The target is UbiE, a ubiquinone/menaquinone biosynthesis C-methyltransferase from Bacteroidota.

Target sequence: MTDHFAHRAADWDQPSKIKMTDKFVEELLLNLNLKSDWKALEIGAGTGLVGLKLLPSLKAVVFEDTSPAMLEVLKSKLKGDELVELVQGEIFEYQKQDIDLVFSCMAFHHIPDLDKALSHLASVTKKNAYVVIGDLIEEDGSFHRFEPIPHKGFNLKALSGKFKTAGFEVKNAYIYDTLERERIEGKISAYEQFILIAQKI

Starting nanobody, numbered sequentially rather than by an antibody scheme: QVQLVESGGGLVRPGGSLRLSCAASGSMSRFIVVGWYRQAPGKQRELVARISSELNTNYADSVKGRFTISRDNAKNAVYLQMNSLKPEDTAVYYCNALELLDYVLEYWGQGTQVTVSS

This is the structural model for those sequences.
């Protein structure tokens, strides 16, 4: 099994990655009042740029990622007394119905079957739990340099419909940031990021 | 040492208006989210409104359409315009601010009383 992120994990925490994920944290905190008795699940935790910043405001965090190298970097940042669970694998590896908050930044577009994923999230969340997704608005494929990827971002109305079908009420959804990146030689392209906040009915 | 200072509270008749302000001892720009909470006697503290550094807002359902949160960079302050006030809006109103360093830090003001009464 090849970890495609193994060689990138040590250098993942570049200023641009930190700045991008900090904006997601800002918008999450605008929309939610975190409670110290909440248990959270992070989809695509990476090196912990989002979840480790939120952890002191929560009871516990389950960090999910398919990359063992990314999770090893995240683990190296822990002091050892935190209530943390590391889950190497897809979201389906977590199966307890005890989650108060799900959050994910720039990972949801890697999940091929969104209907199955959302049904699974409904099965692991408590009544009134929140799901917060930060990701790309639909683009032409250039963000990943036209390499195969399950989703080239999302249409917010269509994604909101999928959440509703899966038993969530969408509380808010809006574009919060624009990434400027050179993904095509000689061209700076703009990529919009949205945040979607949903609550389990 | 960060200090948040609220002002603008007072006594007002039902249907009236008040404008609360929150200022920080340093620059308000250091905070990623600033907002207002309120606590009536015998009740839990509850969210009223929040504003991000990008000027996005979030309101409690009970105040939507009546209250407006805003940020004034020239005055280094955040405001809560409270219109169409009701007796149930009576509470101590607290400024709250979040700073993002290695983790989220939370700061509270000491509060300002708002009383809506005949």
């Amino acid at each position: 099994m090849t970890d495609h992120f193994a060689h990138r994990a040590a250098d993942w925490d570049q200023p641009s990655k930190i700045k991008m994920t900090d904006k997601f944290v800002e918008e999450l905190l605008l929309n939610l009042n975190l409670k110290s008795d909440w248990k959270a699940l992070e989809i695509g935790a990476g090196t912990g740029l989002v979840g480790l910043k939120l952890l002191p405001s929560l009871k516990a965090v389950v960090f999910e990622d398919t990359s063992p190298a990314m999770l090893e970097v995240l683990k190296s940042k822990l002091k050892g007394d935190e209530l943390v669970e590391l889950v190497q694998g897809e979201i389906f590896e977590y199966q307890k119905q005890d989650i108060d908050l799900v959050f994910s930044c720039m990972a949801f577009h890697h999940i091929p079957d969104l209907d199955k994923a959302l049904s699974h999230l409904a099965s692991v969340t408590k009544k009134n739990a929140y799901v917060v997704i930060g990701d790309l608005i639909e683009e032409d494929g250039s963000f990943h340099r036209f390499e195969p990827i399950p989703h080239k971002g999302f249409n917010l109305k269509a994604l909101s419909g999928k959440f509703k079908t899966a038993g969530f009420e969408v509380k808010n959804a809006y574009i919060y940031d624009t990434l400027e990146r050179e993904r095509i030689e000689g061209k700076i392209s703009a990529y919009e990021q949205f945040i979607l906040i949903a609550q389990k009915i | 040492q960060v200090q948040l200072v609220e002002s603008g509270g007072g006594l007002v008749r039902p249907g009236g208006s008040l404008r609360l302000s929150c200022a920080a001892s340093g620059s308000m720009s250091r905070f990623i989210v600033v907002g207002w909470y309120r606590q009536a006697p015998g009740k839990q503290r509850e969210l009223v409104a929040r504003i991000s550094s990008e000027l996005n807002t979030n309101y409690a359902d009970s105040v939507k359409g009546r209250f407006t949160i805003s940020r004034d960079n020239a005055k280094n302050a955040v405001y809560l315009q409270m219109n169409s006030l009701k007796p149930e809006d009576t509470a101590v109103y607290y400024c709250n601010a979040l700073e993002l360093l290695d983790y989220v830090l939370e700061y509270w003001g000491q509060g300002t009383q708002v009383t809506v009464s005949s």

Every structure and outcome here is a computer prediction, not a lab measurement.

The first mutant is L100→K, in the nanobody's CDR3 loop, where the leucine rests against the target's D22, V25 and K53. It is predicted to bind far more weakly than the starting design, which remains the current lead. No reliable binding pose emerges, but a positive charge probably sits poorly beside nonpolar V25 and positive K53.

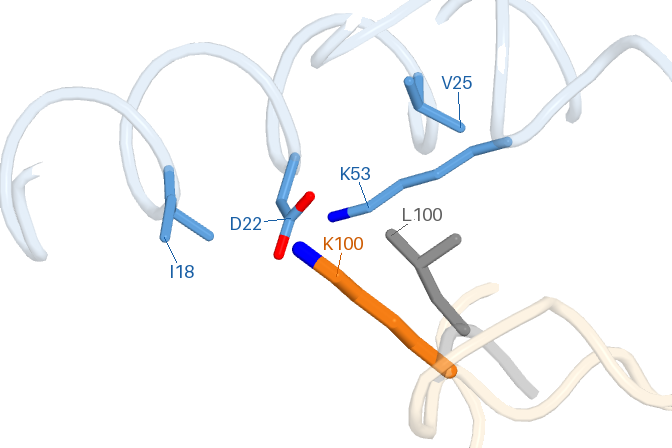
L100→K overlaid on the earlier pose, with the old side chain gray, the new one orange, and target residues I18, D22, V25 and K53 blue. Dashes in these pictures mark polar contacts in a single prediction; the text counts only contacts that most of the models share.

Next door, L101→G removes a side chain that only grazes the target's K53. This mutant outperforms in silico and becomes the current lead. Glycine makes just as little contact, so the benefit may come from letting the loop bend more comfortably.

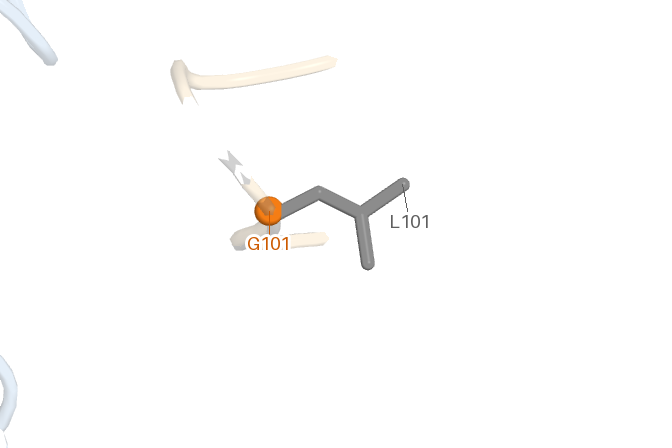
L101→G, with no target residue near enough to show.

V104→N changes a CDR3 valine that leans on target L29 and shares a backbone-to-backbone hydrogen bond with K53. The swap is expected to hurt badly and is dropped. The mutant cannot be placed with confidence; a polar amide is plausibly a poor partner for L29.

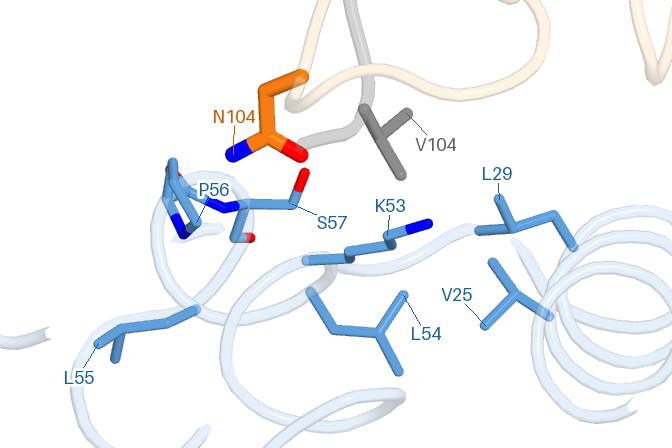
V104→N overlaid on the earlier pose, near target L29, K53 and P56.

E54→D + G101→D alters two loops. In CDR2, E54 hydrogen-bonds through its backbone to target E26, despite their like charges, while G101 brushes target K53. The pair underperforms severely in silico and is discarded. With no trustworthy pose, neither swap can be singled out, though one retains the negative charge and the other gives up glycine's flexibility.

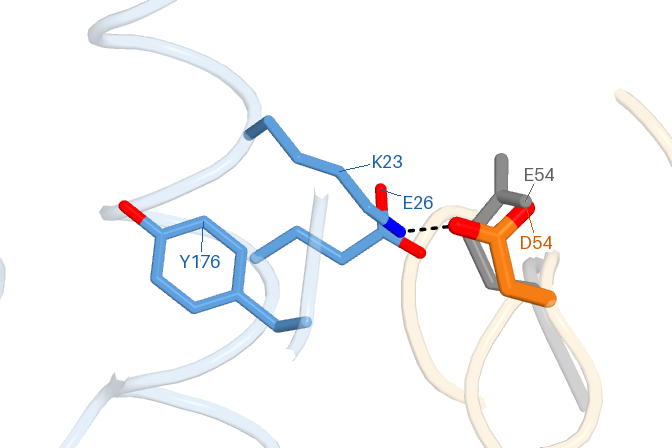
E54→D beside target K23, E26 and Y176.

E54→S replaces that same glutamate near target E26 with a small, neutral residue. It is predicted to boost binding and joins L101→G in the current lead. Serine keeps the backbone bond to E26 and hydrogen-bonds to target K23, likely preserving useful polar contacts while easing the repulsion.

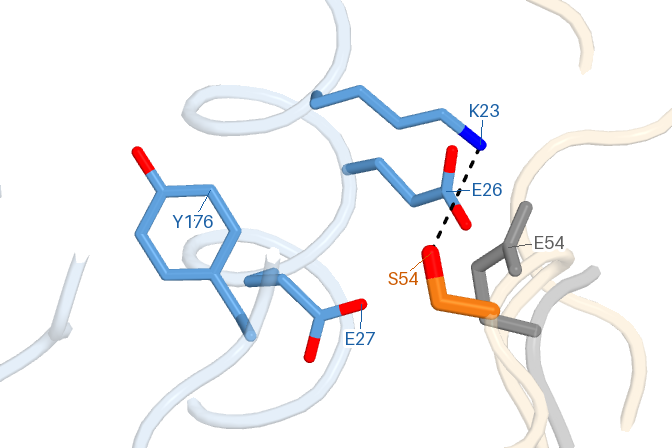
E54→S among target K23, E26 and E27.

L100→Y puts an aromatic ring where leucine meets the target's D22, V25 and K53. Predicted binding is much weaker, so leucine stays. Tyrosine retains only the K53 contact, suggesting that the ring cannot settle against the helix carrying D22 and V25.

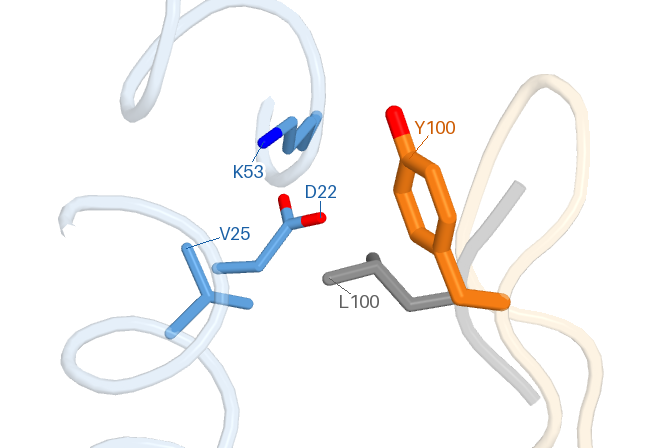
L100→Y facing target D22, V25 and K53.

S52→T + S54→Y enlarges two CDR2 serines. S52 touches target E26 and L30 and hydrogen-bonds to E27, while S54 bonds to K23 and E26. The combination is expected to hurt greatly and is set aside. T52 touches only L30, and Y54 lies against K23 and E26 without hydrogen bonds. Those lost bonds may outweigh a new one between the nanobody's Y37 and target N33.

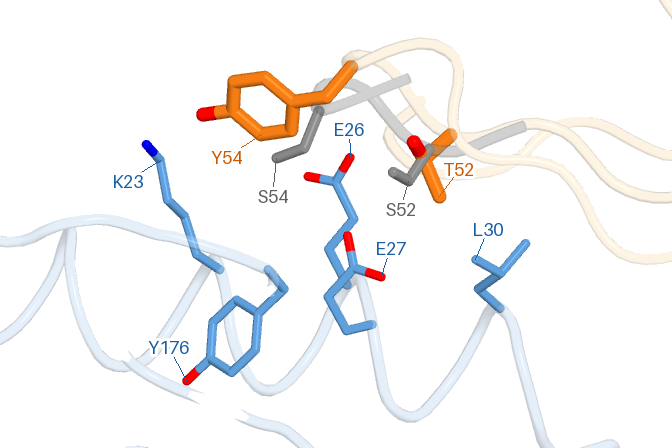
S52→T + S54→Y with target K23, E26, E27 and L30.

R50→F + S52→N changes S52 again, along with a CDR2 arginine that rests on target L30 and hydrogen-bonds to the backbone of L29. This mutant underperforms the current lead in silico. N52 still bonds to target E27, but F50 hardly reaches L30. Its ring cannot replace arginine's backbone bond either, so poor engagement at position 50 may contribute.

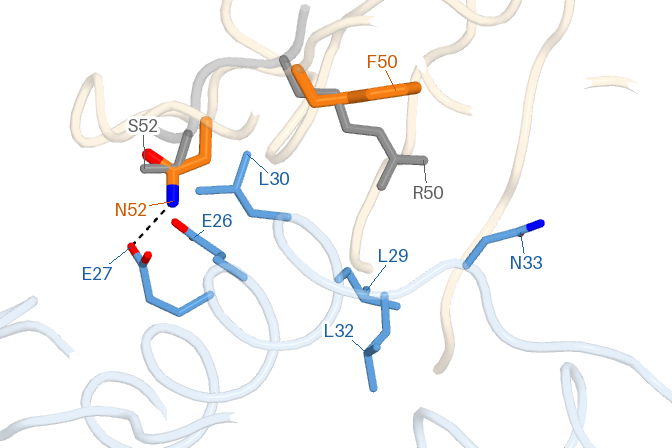
R50→F + S52→N near target E27, L29 and L30.

F31→L + N56→R pairs a CDR1 residue lacking any lasting target contact with a CDR2 asparagine that hydrogen-bonds to target E27 and touches Y174. The mutant is predicted to bind more tightly, and both swaps enter the current lead. R56 forms a salt bridge with E27, hydrogen-bonds to the backbone of target Y176, and lies along L30, Y174 and Y176, although the nanobody's S52 and S54 each lose a hydrogen bond. L31 still has no steady contact, making arginine's charge and reach the likelier explanation, but neither swap is tested alone.

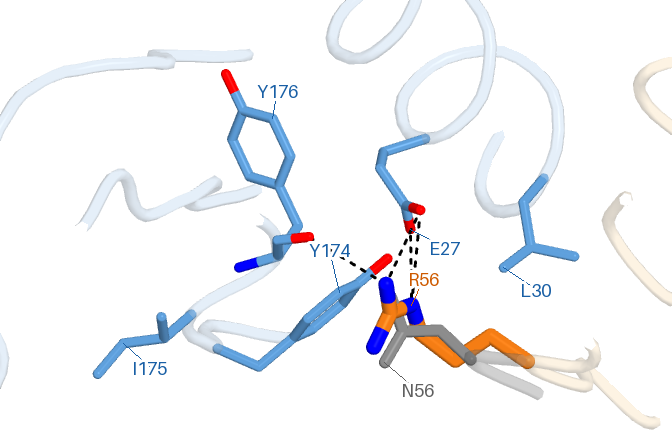
N56→R amid target E27, L30, Y174 and Y176.

Back in CDR3, L98→K + Y103→A replaces a leucine touching target L29 and a tyrosine touching K53 and P56. Predicted binding is essentially unchanged, and the current lead stands. K98 still meets L29, perhaps through its hydrocarbon stem, and A103 still meets P56. Contacts also shift around the nanobody's R50 and V104, which may offset the missing ring.

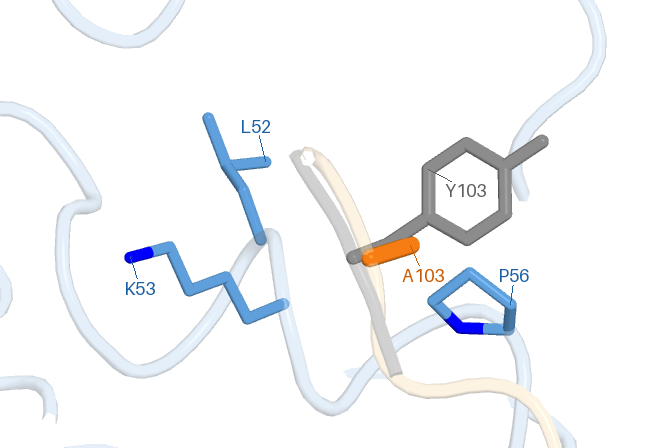
Y103→A beside target L52, K53 and P56.

I32→L moves the branch point of a CDR1 side chain that sits against target E26. The swap is predicted to diminish binding and is not kept. Leucine touches E26 too, so the contacts do not explain the difference.

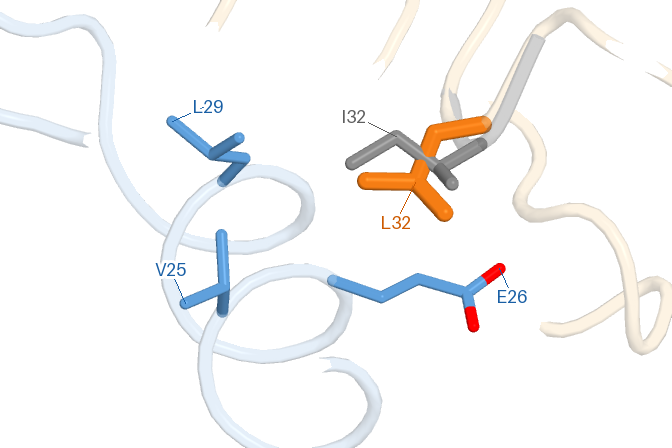
I32→L next to target V25, E26 and L29.

I32→R + L100→N makes two nonpolar residues polar, the first touching target E26 and the second now touching D22 and K53. In silico, it underperforms the current lead by a wide margin. R32 meets E26 without forming a salt bridge, and N100 trades its packing for a hydrogen bond to D22's backbone. Losing leucine would fit the earlier results at position 100, though either swap could contribute.

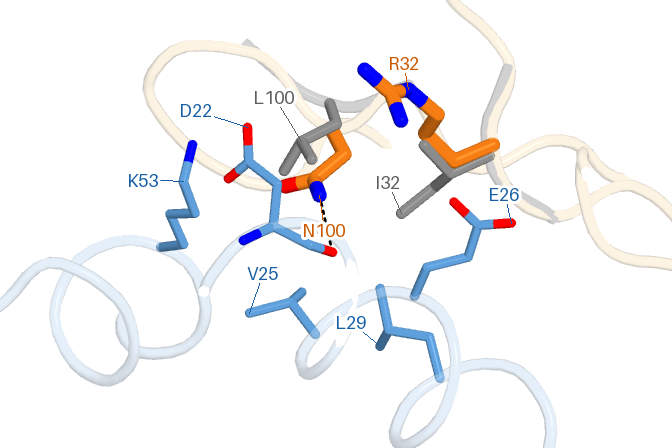
I32→R + L100→N with target D22, V25, E26 and K53.

R56→K keeps the positive charge where arginine spans the target's E27, L30, Y174 and Y176. Weaker binding is predicted, and arginine stays. Lysine preserves the E27 salt bridge and the Y174 contact but loses L30 and Y176, including the backbone bond. Charge alone appears insufficient.

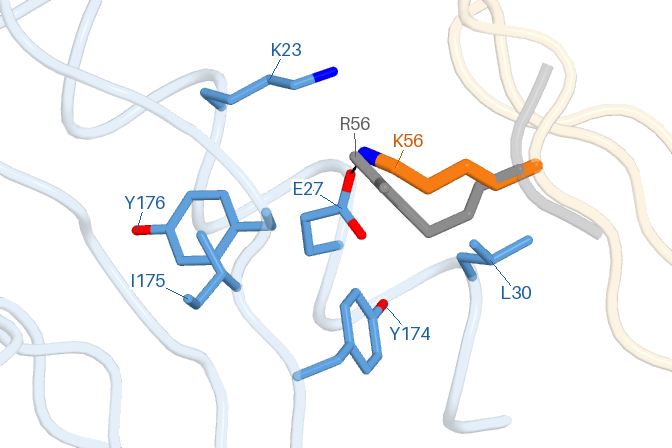
R56→K among target E27, L30, Y174 and Y176.

R56→Y offers a ring in place of the arginine lying against those two target tyrosines. This swap is expected to hurt and is also left behind. Y56 touches E27, Y174 and Y176 and hydrogen-bonds to the backbone of target I175, but lacks the salt bridge and L30 contact. Arginine's advantage seems to be combining charge with broad packing.

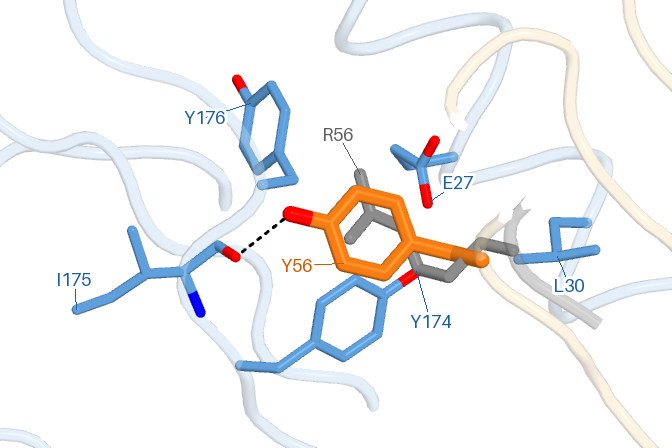
R56→Y alongside target E27, Y174, I175 and Y176.

V33→P changes the CDR1 valine nestled against target L29 and L30. The mutant is predicted to bind far more weakly than the current lead. Proline touches both leucines too, so the contacts offer no clear cause; its ring may strain the nanobody's backbone.

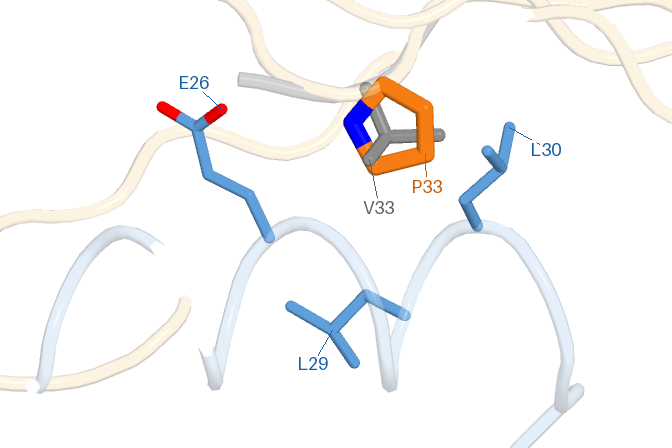
V33→P facing target E26, L29 and L30.

V33→K + S52→N replaces that valine together with the serine resting on target E26 and L30. The pair is predicted to diminish binding sharply and is dropped. K33 hydrogen-bonds to target L29's backbone and N52 to E27, but valine's packing is gone, and the nanobody's R50 and N58 lose their previous bonds to the target backbone. A charge on this nonpolar patch is a plausible cause, though not an isolated one.

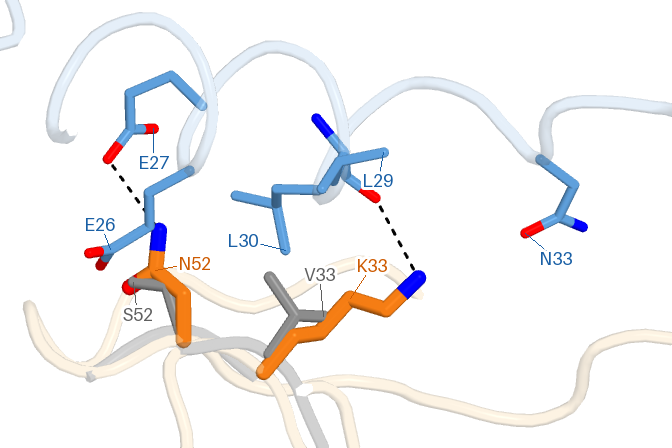
V33→K + S52→N near target E26, E27, L29 and L30.

R50→I + S52→N combines the same serine swap with replacing R50, which touches target L30 and bonds to the backbones of L29 and L32. It performs about equally in silico, leaving the current lead in place. I50 loses those bonds but stays against L30, while N52 keeps serine's contacts and adds a hydrogen bond to target E27. Gains and losses may balance, and the contrast with phenylalanine hints that packing on L30 matters.

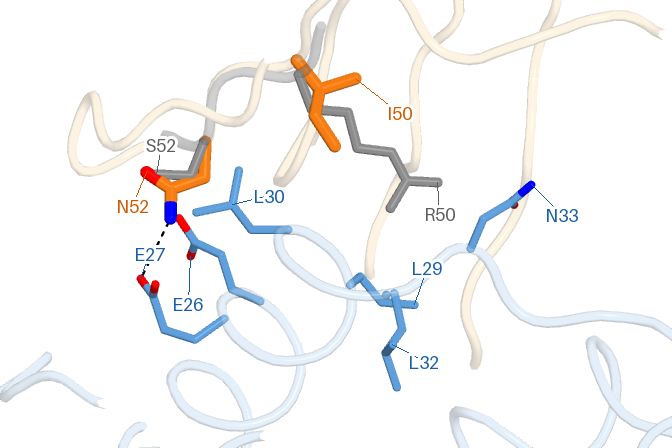
R50→I + S52→N with target E27, L29, L30 and L32.

V33→F brings a larger nonpolar side chain to valine's spot on target L29 and L30. It is expected to hurt considerably and is not adopted. Phenylalanine touches both leucines plus E26, but the nanobody's S52 loses its packing and R50 its bond to target L32. The ring probably crowds its neighbors.

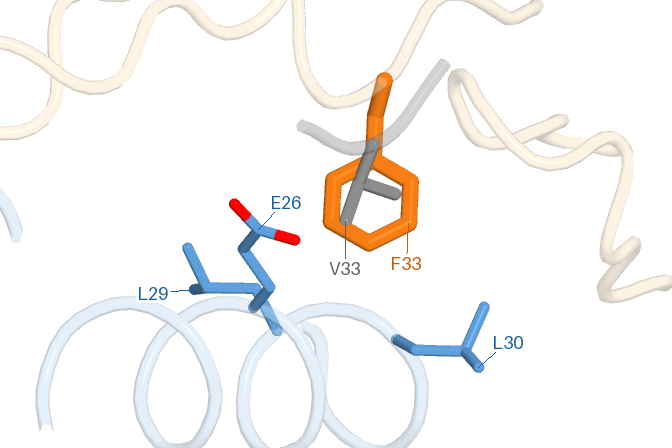
V33→F against target E26, L29 and L30.

The best design overall carries F31→L + E54→S + N56→R + L101→G. Its interface is modelled confidently, and it is predicted to bind much more tightly than the starting nanobody.

Final sequence: QVQLVESGGGLVRPGGSLRLSCAASGSMSRLIVVGWYRQAPGKQRELVARISSSLRTNYADSVKGRFTISRDNAKNAVYLQMNSLKPEDTAVYYCNALELGDYVLEYWGQGTQVTVSS

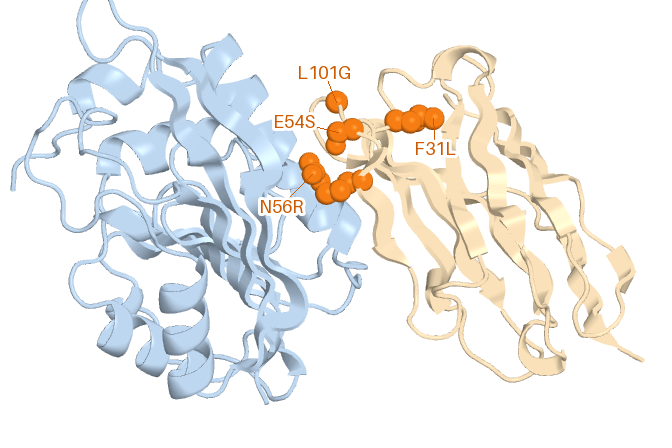
The final complex, with the target pale blue, the nanobody pale orange and the changed side chains as orange spheres.

Against UbiE, the predictions favor closely fitted aliphatic side chains along the helical surface from D22 to L30. On the nanobody, that means I32 against target E26, a compact V33 on L29 and L30, L100 between D22 and K53, and V104 on L29. Even isoleucine to leucine at position 32 carries a predicted cost.

In CDR2, they favor a small, neutral serine at 54 and arginine at 56, where it can pair with target E27 while reaching Y174 and Y176. The nanobody's S53 and N58 add hydrogen bonds, though neither is varied. Positions 50 and 52, and likewise 98 and 103, tolerate certain paired swaps.

The predictions argue against polar or charged replacements at 100 and 104, and probably at 33, as well as aromatic bulk at 33 or 100, proline at 33, and an acidic residue at 54 beside the target's E26.